Annotated walk-through: a designed minibinder on a bacterial RES domain-containing protein

The target is a RES domain-containing protein from Bacteria, and the sequence shown may be one domain of it: MAEPLVAYRVFKAKHPPFDGAGAALIGGRWNTRGRPLIYCVRSYAGALLEILVHAQLRRLPGRHRCVVVEVPDDVSVETLDPANLPGWEAEDQRVSRAFGDRWLAEHRSAALLVPSLVARPFEQNVLINPAHRDSTRLRVPPPVSVTWDARLFRSRQPDVG
The starting binder is a minibinder of 89 residues: QDYEEEFEYLMEIFGNYSPSIDDLKEEMRYLMSLTAELSERKDRLKKIYFSDDLSEPESEKIEAEMDAIDDAIDNLIFIYYVLSKLSKR

The site lies where several short stretches of the target come together. One helix offers a mostly apolar face: Ala21, Gly22, Ala24, Leu25 and Ile26. Beside it runs a segment rich in lysine and proline, from Lys12 through Lys14 and His15 to Pro16 and Pro17, with Asp19 just beyond. Arginines, among them Arg33, Arg59 and Arg65, add positive charge around the edges. A binder here therefore meets both greasy and charged ground.

The starting binder covers this site with three helices. From helix 1, Tyr3 packs against the target's His15, Pro16 and Pro17. From helix 2, Met32 and Thr35 reach Leu25, and Met32 also lies on Arg33. Helix 3 supplies the rest: Ile73, Ile77 and Tyr80 cover the target's apolar helix, Asp74 forms salt bridges with Lys12 and Lys14, Tyr81 sits on Pro16, Asp19 and Ala21, and Lys85 pairs with Asp19.

Everything below, structures and outcomes alike, was computed; no assay was run, and whether any of these designs binds is unknown. Each variant is compared with the reference, meaning the best design up to that point.

Variant 1. The replacement was Glu56→Leu, near the start of helix 3. In the reference, Glu56 had no lasting contact with the target. The modelled interface was essentially unchanged, and the reference stayed as it was. Leu56 found no stable partner either, which probably explains the small effect. Elsewhere, the binder's Ala36 now packed on Arg33, and its Asp67 formed a salt bridge with Arg58, but neither gain brought a visible benefit.

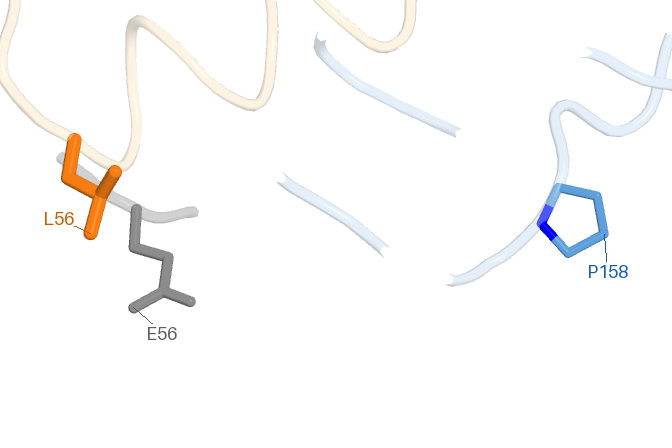
Glu56→Leu on the binder, with the old side chain in gray, the new one in orange and the target's Pro158 in blue. Throughout, dashed lines are the polar contacts of just the one model drawn; a bond that most other predictions lack is treated as absent in the text.

Variant 2. The replacement was Tyr3→Trp, on helix 1. Tyr3 packed against the target's His15, Pro16 and Pro17. With tryptophan in its place the modelled interface improved, and this variant became the new reference. Trp3 packed on the same three residues, so the list of partners does not separate the two designs. A likely reason is that tryptophan's larger aromatic surface covers the prolines and histidine more fully.

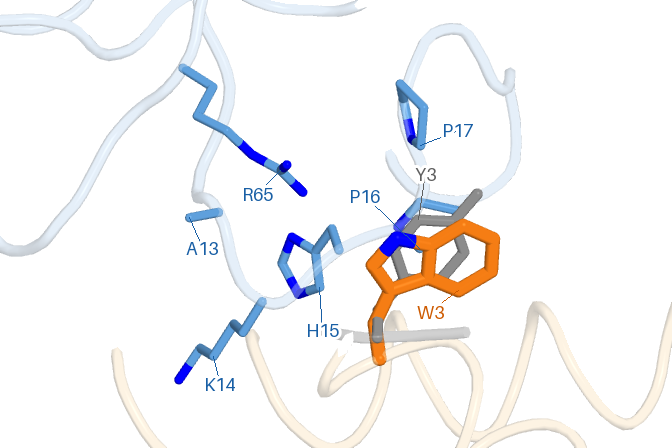
Tyr3→Trp on the binder, with the target's Ala13, Lys14, His15, Pro16, Pro17 and Arg65.

Variant 3. The replacement was Glu60→Asp, on helix 3, which shortens the side chain but keeps its negative charge. Glu60 made no lasting contact with the target. The modelled interface held level, and the reference was kept. Asp60 was equally without a partner, so a change this conservative, at a position this uninvolved, would be expected to matter little.

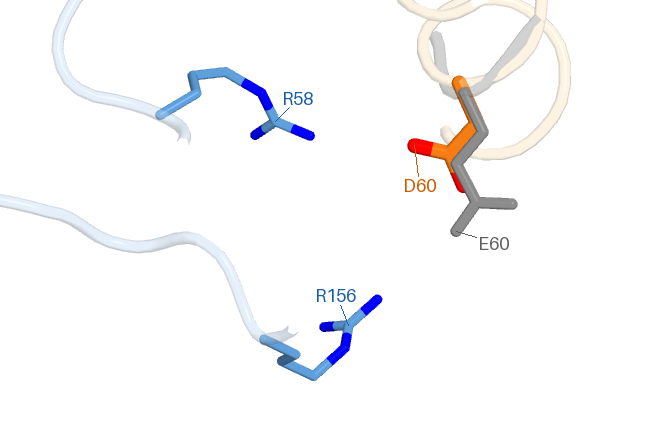
Glu60→Asp on the binder, with the target's Arg58 and Arg156.

Variant 4. The replacement was Thr35→Tyr, on helix 2. Thr35 was well occupied: its side chain hydrogen-bonded to the backbone of the target's Leu25, it packed on that same leucine, and it hydrogen-bonded to Arg33. The modelled interface deteriorated badly, and the reference stood. Tyr35 packed on Ile26 instead, all of threonine's contacts were gone, and the binder's Ile73 lost its own packing on Ile26. The probable cause is size: tyrosine is far bulkier than threonine, and this spot seems to have little room to spare.

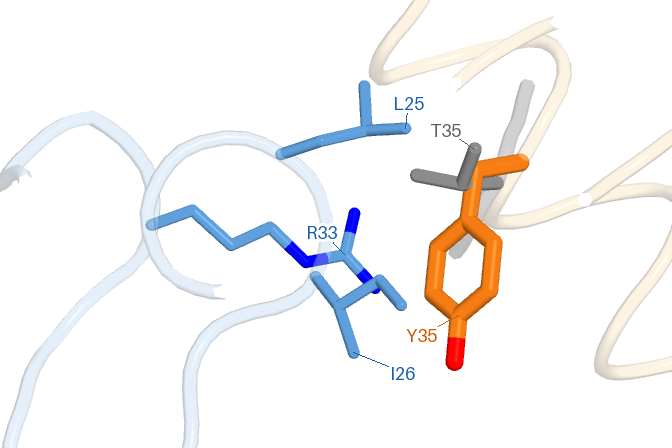
Thr35→Tyr on the binder, with the target's Leu25, Ile26 and Arg33.

Variant 5. Three replacements came together: Thr35→Ser on helix 2, and Glu63→Leu and Phe78→Met on helix 3. Thr35 made the contacts just described, Glu63 only grazed the target's Arg58 and Arg156, and Phe78 packed on Pro16. Together they improved the modelled interface, and the triple variant became the new reference. Ser35 kept every one of threonine's contacts, Leu63 had a marginal contact with Arg59, and Met78 packed on His15 rather than Pro16. Because the three arrived as a group, the gain cannot be assigned to any one of them, and the contacts alone do not explain it.

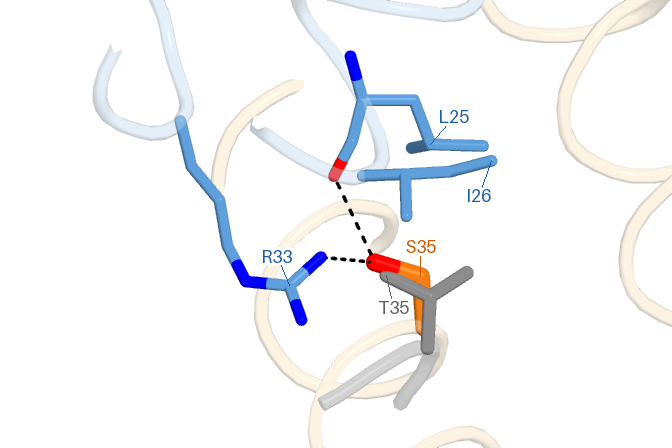
Thr35→Ser on the binder, with the target's Leu25, Ile26 and Arg33.

Variant 6. The replacement was Ala36→Ile, on helix 2, next door to Ser35. Ala36 packed on the target's Arg33. The modelled interface stayed about where it was, and the reference was retained. Ile36 packed on Arg33 as well. The extra apolar bulk evidently could be accommodated, but it reached no new partner, which may be why it brought no gain.

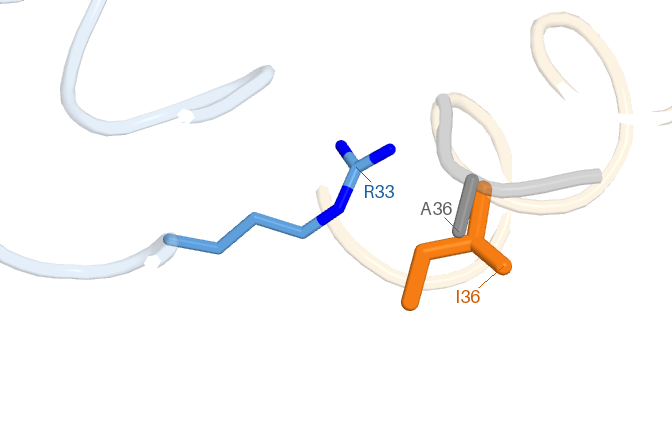
Ala36→Ile on the binder, with the target's Arg33.

Variant 7. The replacement was Leu54→Thr, in the loop leading into helix 3. Leu54 had no dependable contact with the target. No meaningful change followed in the modelled interface, and the reference did not move. Thr54 was just as detached, so the likely reading is simply that this loop position lies outside the interface.

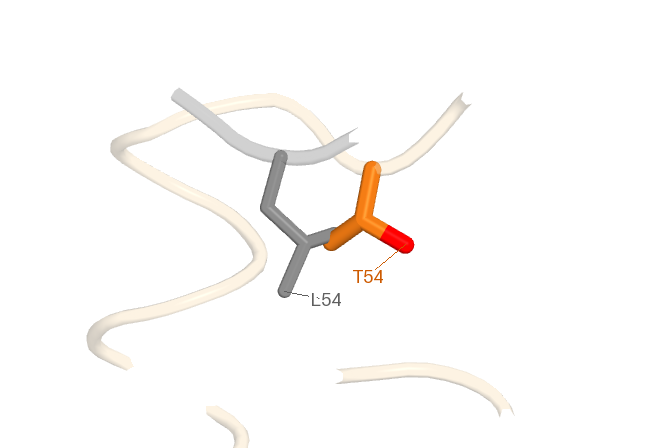
Leu54→Thr on the binder, with no target residue close enough to be drawn.

Variant 8. The replacement was Ser39→Met, on helix 2. Ser39 had only slight contact with the target's Ile26 and Arg33. The modelled interface came out roughly equal, and the reference was kept. Met39 managed only a slight contact with Arg33, and the binder's Ile73 no longer packed on Ile26. The long apolar side chain probably found too little surface to cover. The result also shows that losing the contact between Ile73 and Ile26 need not, by itself, signal a poor prediction.

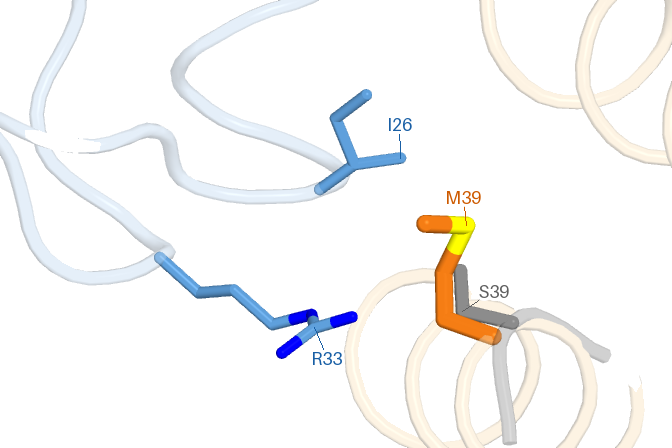
Ser39→Met on the binder, with the target's Ile26 and Arg33.

Variant 9. Three replacements were made at once: Leu31→Asp on helix 2, and Asp71→Asn and Leu76→Ala on helix 3. All three original residues sat at the margin of the interface, with Leu31 and Leu76 lightly touching the target's Leu25 and Asp71 lightly touching Lys14. The modelled interface deteriorated severely, and the reference was unchanged. The binder could no longer be placed on the target with confidence, so there are no new contacts to interpret. As a group, the replacements removed two apolar side chains near Leu25 and a negative charge near Lys14, which plausibly hurt, but the shares cannot be separated here.

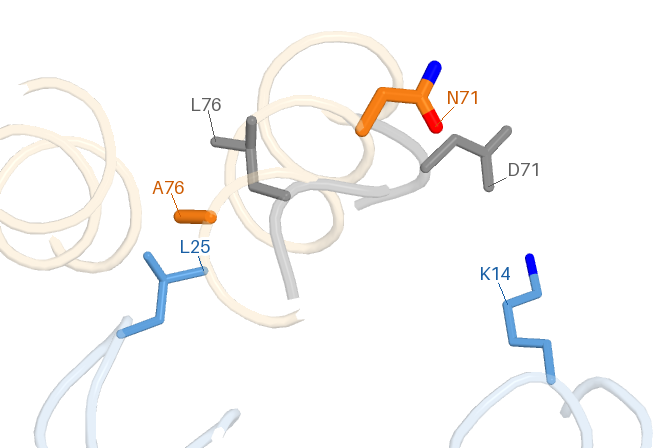
Asp71→Asn and Leu76→Ala, laid onto the earlier design's pose, with the target's Lys14 and Leu25.

Variant 10. The replacement was Leu76→Asp, alone, on helix 3. Leu76 made a light contact with the target's Leu25. The modelled interface was again much worse, and the reference remained. Asp76 still touched Leu25 lightly. Met32 lost its packing on Gly34 and Ile73 its packing on Ile26, while Ile77 gained Ala21. The likeliest reason is polarity: a charged side chain is poorly suited to a place beside an apolar leucine. A residue with few contacts of its own can still matter.

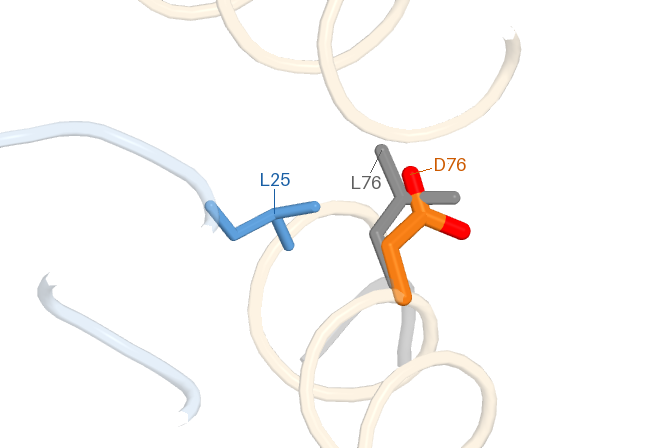
Leu76→Asp on the binder, with the target's Leu25.

Variant 11. Three replacements on helix 3 were combined: Asp67→Ile, Asp74→Trp and Tyr81→Gln. Asp67 formed a salt bridge with the target's Arg59. Asp74 packed on Lys12, Lys14 and His15, formed salt bridges with both lysines, and made a hydrogen bond to His15 through its own backbone. Tyr81 packed on Pro16, Asp19 and Ala21. The modelled interface deteriorated drastically, and the reference held. Once more no trustworthy placement emerged, so the new side chains have no contacts to report. Losing two negative charges that faced basic residues is a reasonable explanation, though the loss of Tyr81 may have contributed, and the variant cannot tell them apart.

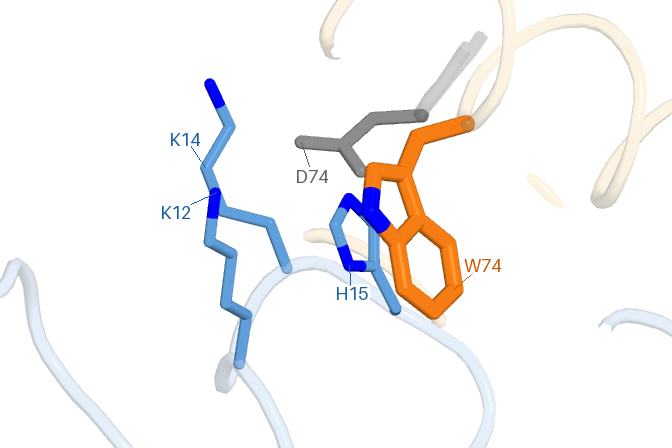
Asp74→Trp on the binder, with the target's Lys12, Lys14 and His15.

Variant 12. Three replacements were tried together: Ser18→Asn in a loop, and Met32→Ile and Ser35→Gly on helix 2. Ser18 had no lasting contact. Met32 packed on the target's Leu25, Arg33 and Gly34, while Ser35 packed on Leu25 and hydrogen-bonded both to that residue's backbone and to Arg33. The modelled interface was little altered, and the reference stayed. Ile32 kept Leu25 and Arg33 but not Gly34, and Gly35, without a side chain to hydrogen-bond, merely brushed Ile26. Ile73 lost Ile26, while Leu76 now packed on Leu25 and Ile77 on Ala21. Those new apolar contacts may have offset the losses. In this company, at least, the hydrogen bonds of Ser35 were not indispensable.

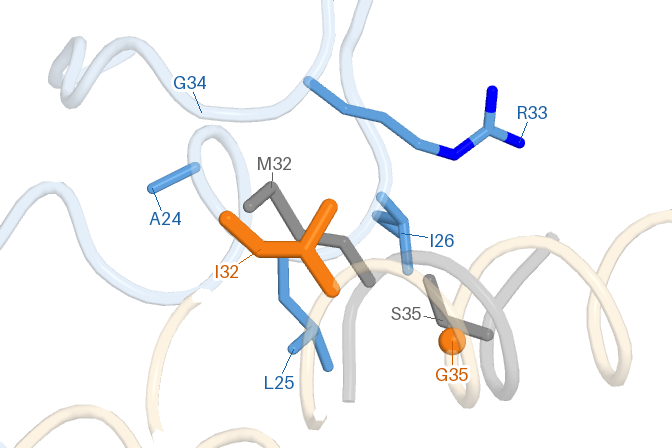
Met32→Ile and Ser35→Gly on the binder, with the target's Ala24, Leu25, Ile26, Arg33 and Gly34.

Variant 13. The replacement was Ser35→Glu, at the same helix 2 position. Ser35 made the packing and hydrogen bonds just listed. The modelled interface deteriorated markedly, and the reference was not replaced. Glu35 packed on Leu25 and Ile26 and even formed a salt bridge with Arg33. Yet Met32 lost Leu25, Ile73 lost Ile26, and the backbone hydrogen bond from Asp74 to His15 gave way to a different hydrogen bond between the two residues. A larger, charged side chain beside Leu25 and Ile26 probably cost more than the new salt bridge returned.

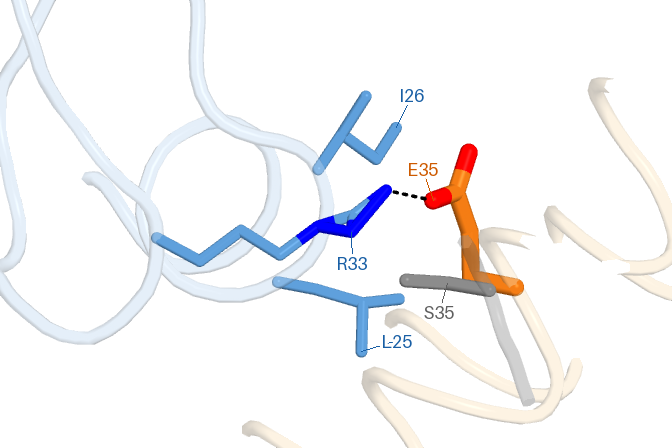
Ser35→Glu on the binder, with the target's Leu25, Ile26 and Arg33.

Variant 14. The replacement was Asp67→Glu, on helix 3. Asp67 formed a salt bridge with the target's Arg59. The modelled interface was about as good as before, and the reference carried on. Glu67 formed the same salt bridge, and the binder's Glu60 added another to Arg59. Keeping the negative charge probably matters more here than the length of the side chain that carries it.

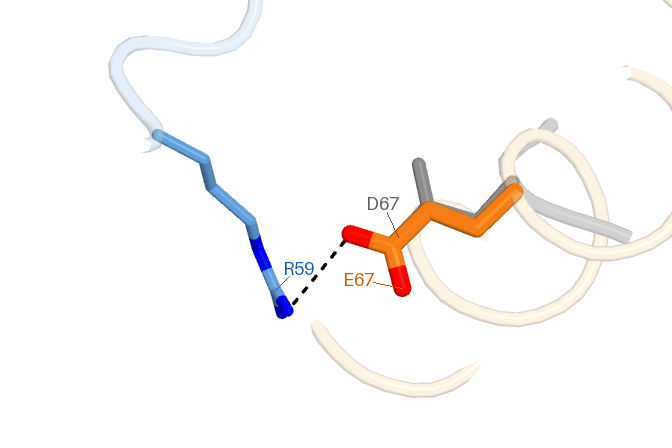
Asp67→Glu on the binder, with the target's Arg59.

Variant 15. The replacement was Leu63→Gln, on helix 3. Leu63 made only a marginal contact with the target's Arg59. The modelled interface was not appreciably different, and the reference stood. Gln63 packed on both Gln56 and Arg59. These extra contacts brought no predicted gain, perhaps because they lie at the polar edge of the site.

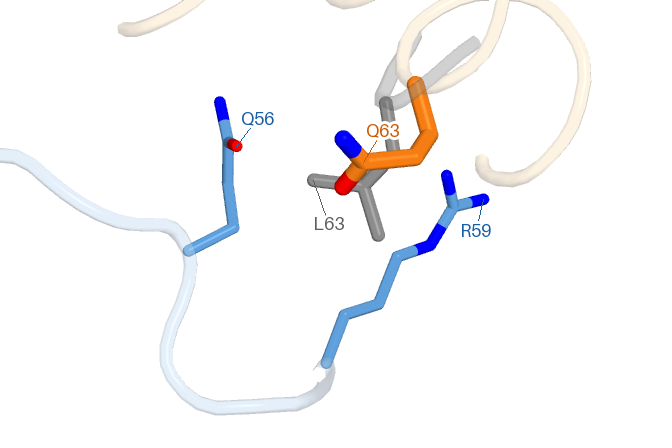
Leu63→Gln on the binder, with the target's Gln56 and Arg59.

The best design overall is therefore the one that became the reference at variant 5, carrying Tyr3→Trp, Thr35→Ser, Glu63→Leu and Phe78→Met. Its modelled interface is far better than that of the starting binder, and its placement on the target is predicted with confidence: QDWEEEFEYLMEIFGNYSPSIDDLKEEMRYLMSLSAELSERKDRLKKIYFSDDLSEPESEKILAEMDAIDDAIDNLIMIYYVLSKLSKR

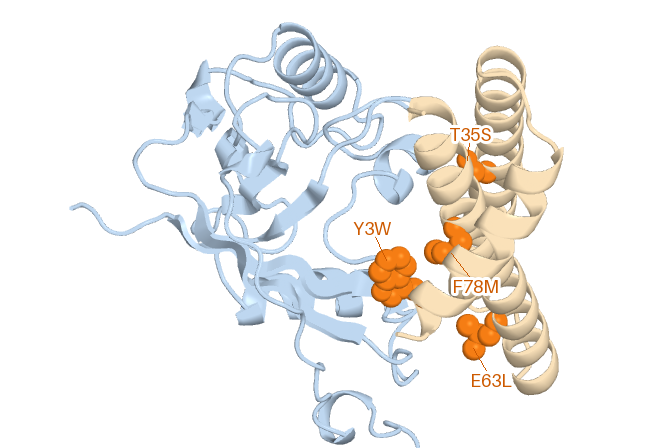
The whole final complex, with the target in pale blue, the binder in pale orange and the side chains that differ from the start as orange spheres.

What this target wants from a binder, as far as the predictions go, is an apolar centre with negative charge beside it. At position 3 they favor a large aromatic side chain against His15, Pro16 and Pro17, with tryptophan ahead of tyrosine. Position 35, facing Leu25 and Arg33, favors a small residue: serine and threonine both fit, glycine was tolerated alongside other changes, and tyrosine and glutamate were strongly disfavored. Position 76 favors leucine over aspartate, even though its contact with Leu25 is light.

Negative charge is favored opposite the basic residues. At position 67, aspartate and glutamate served equally well against Arg59. Aspartate at 74 answers Lys12 and Lys14, and Tyr81 covers Pro16 and Ala21, but both were changed only within one failed group, so their individual importance is likely rather than shown. Ile73, Ile77 and Tyr80, which cover the apolar helix, were never varied; keeping them is the cautious choice.

Positions 36, 39, 54, 56 and 60 tolerated the single changes tried, and 63 accepted leucine or glutamine alike, so they offer freedom but little evident gain. Above all, the predictions advise against placing bulk or charge beside Leu25 and Ile26, and against judging a replacement by its new contacts alone.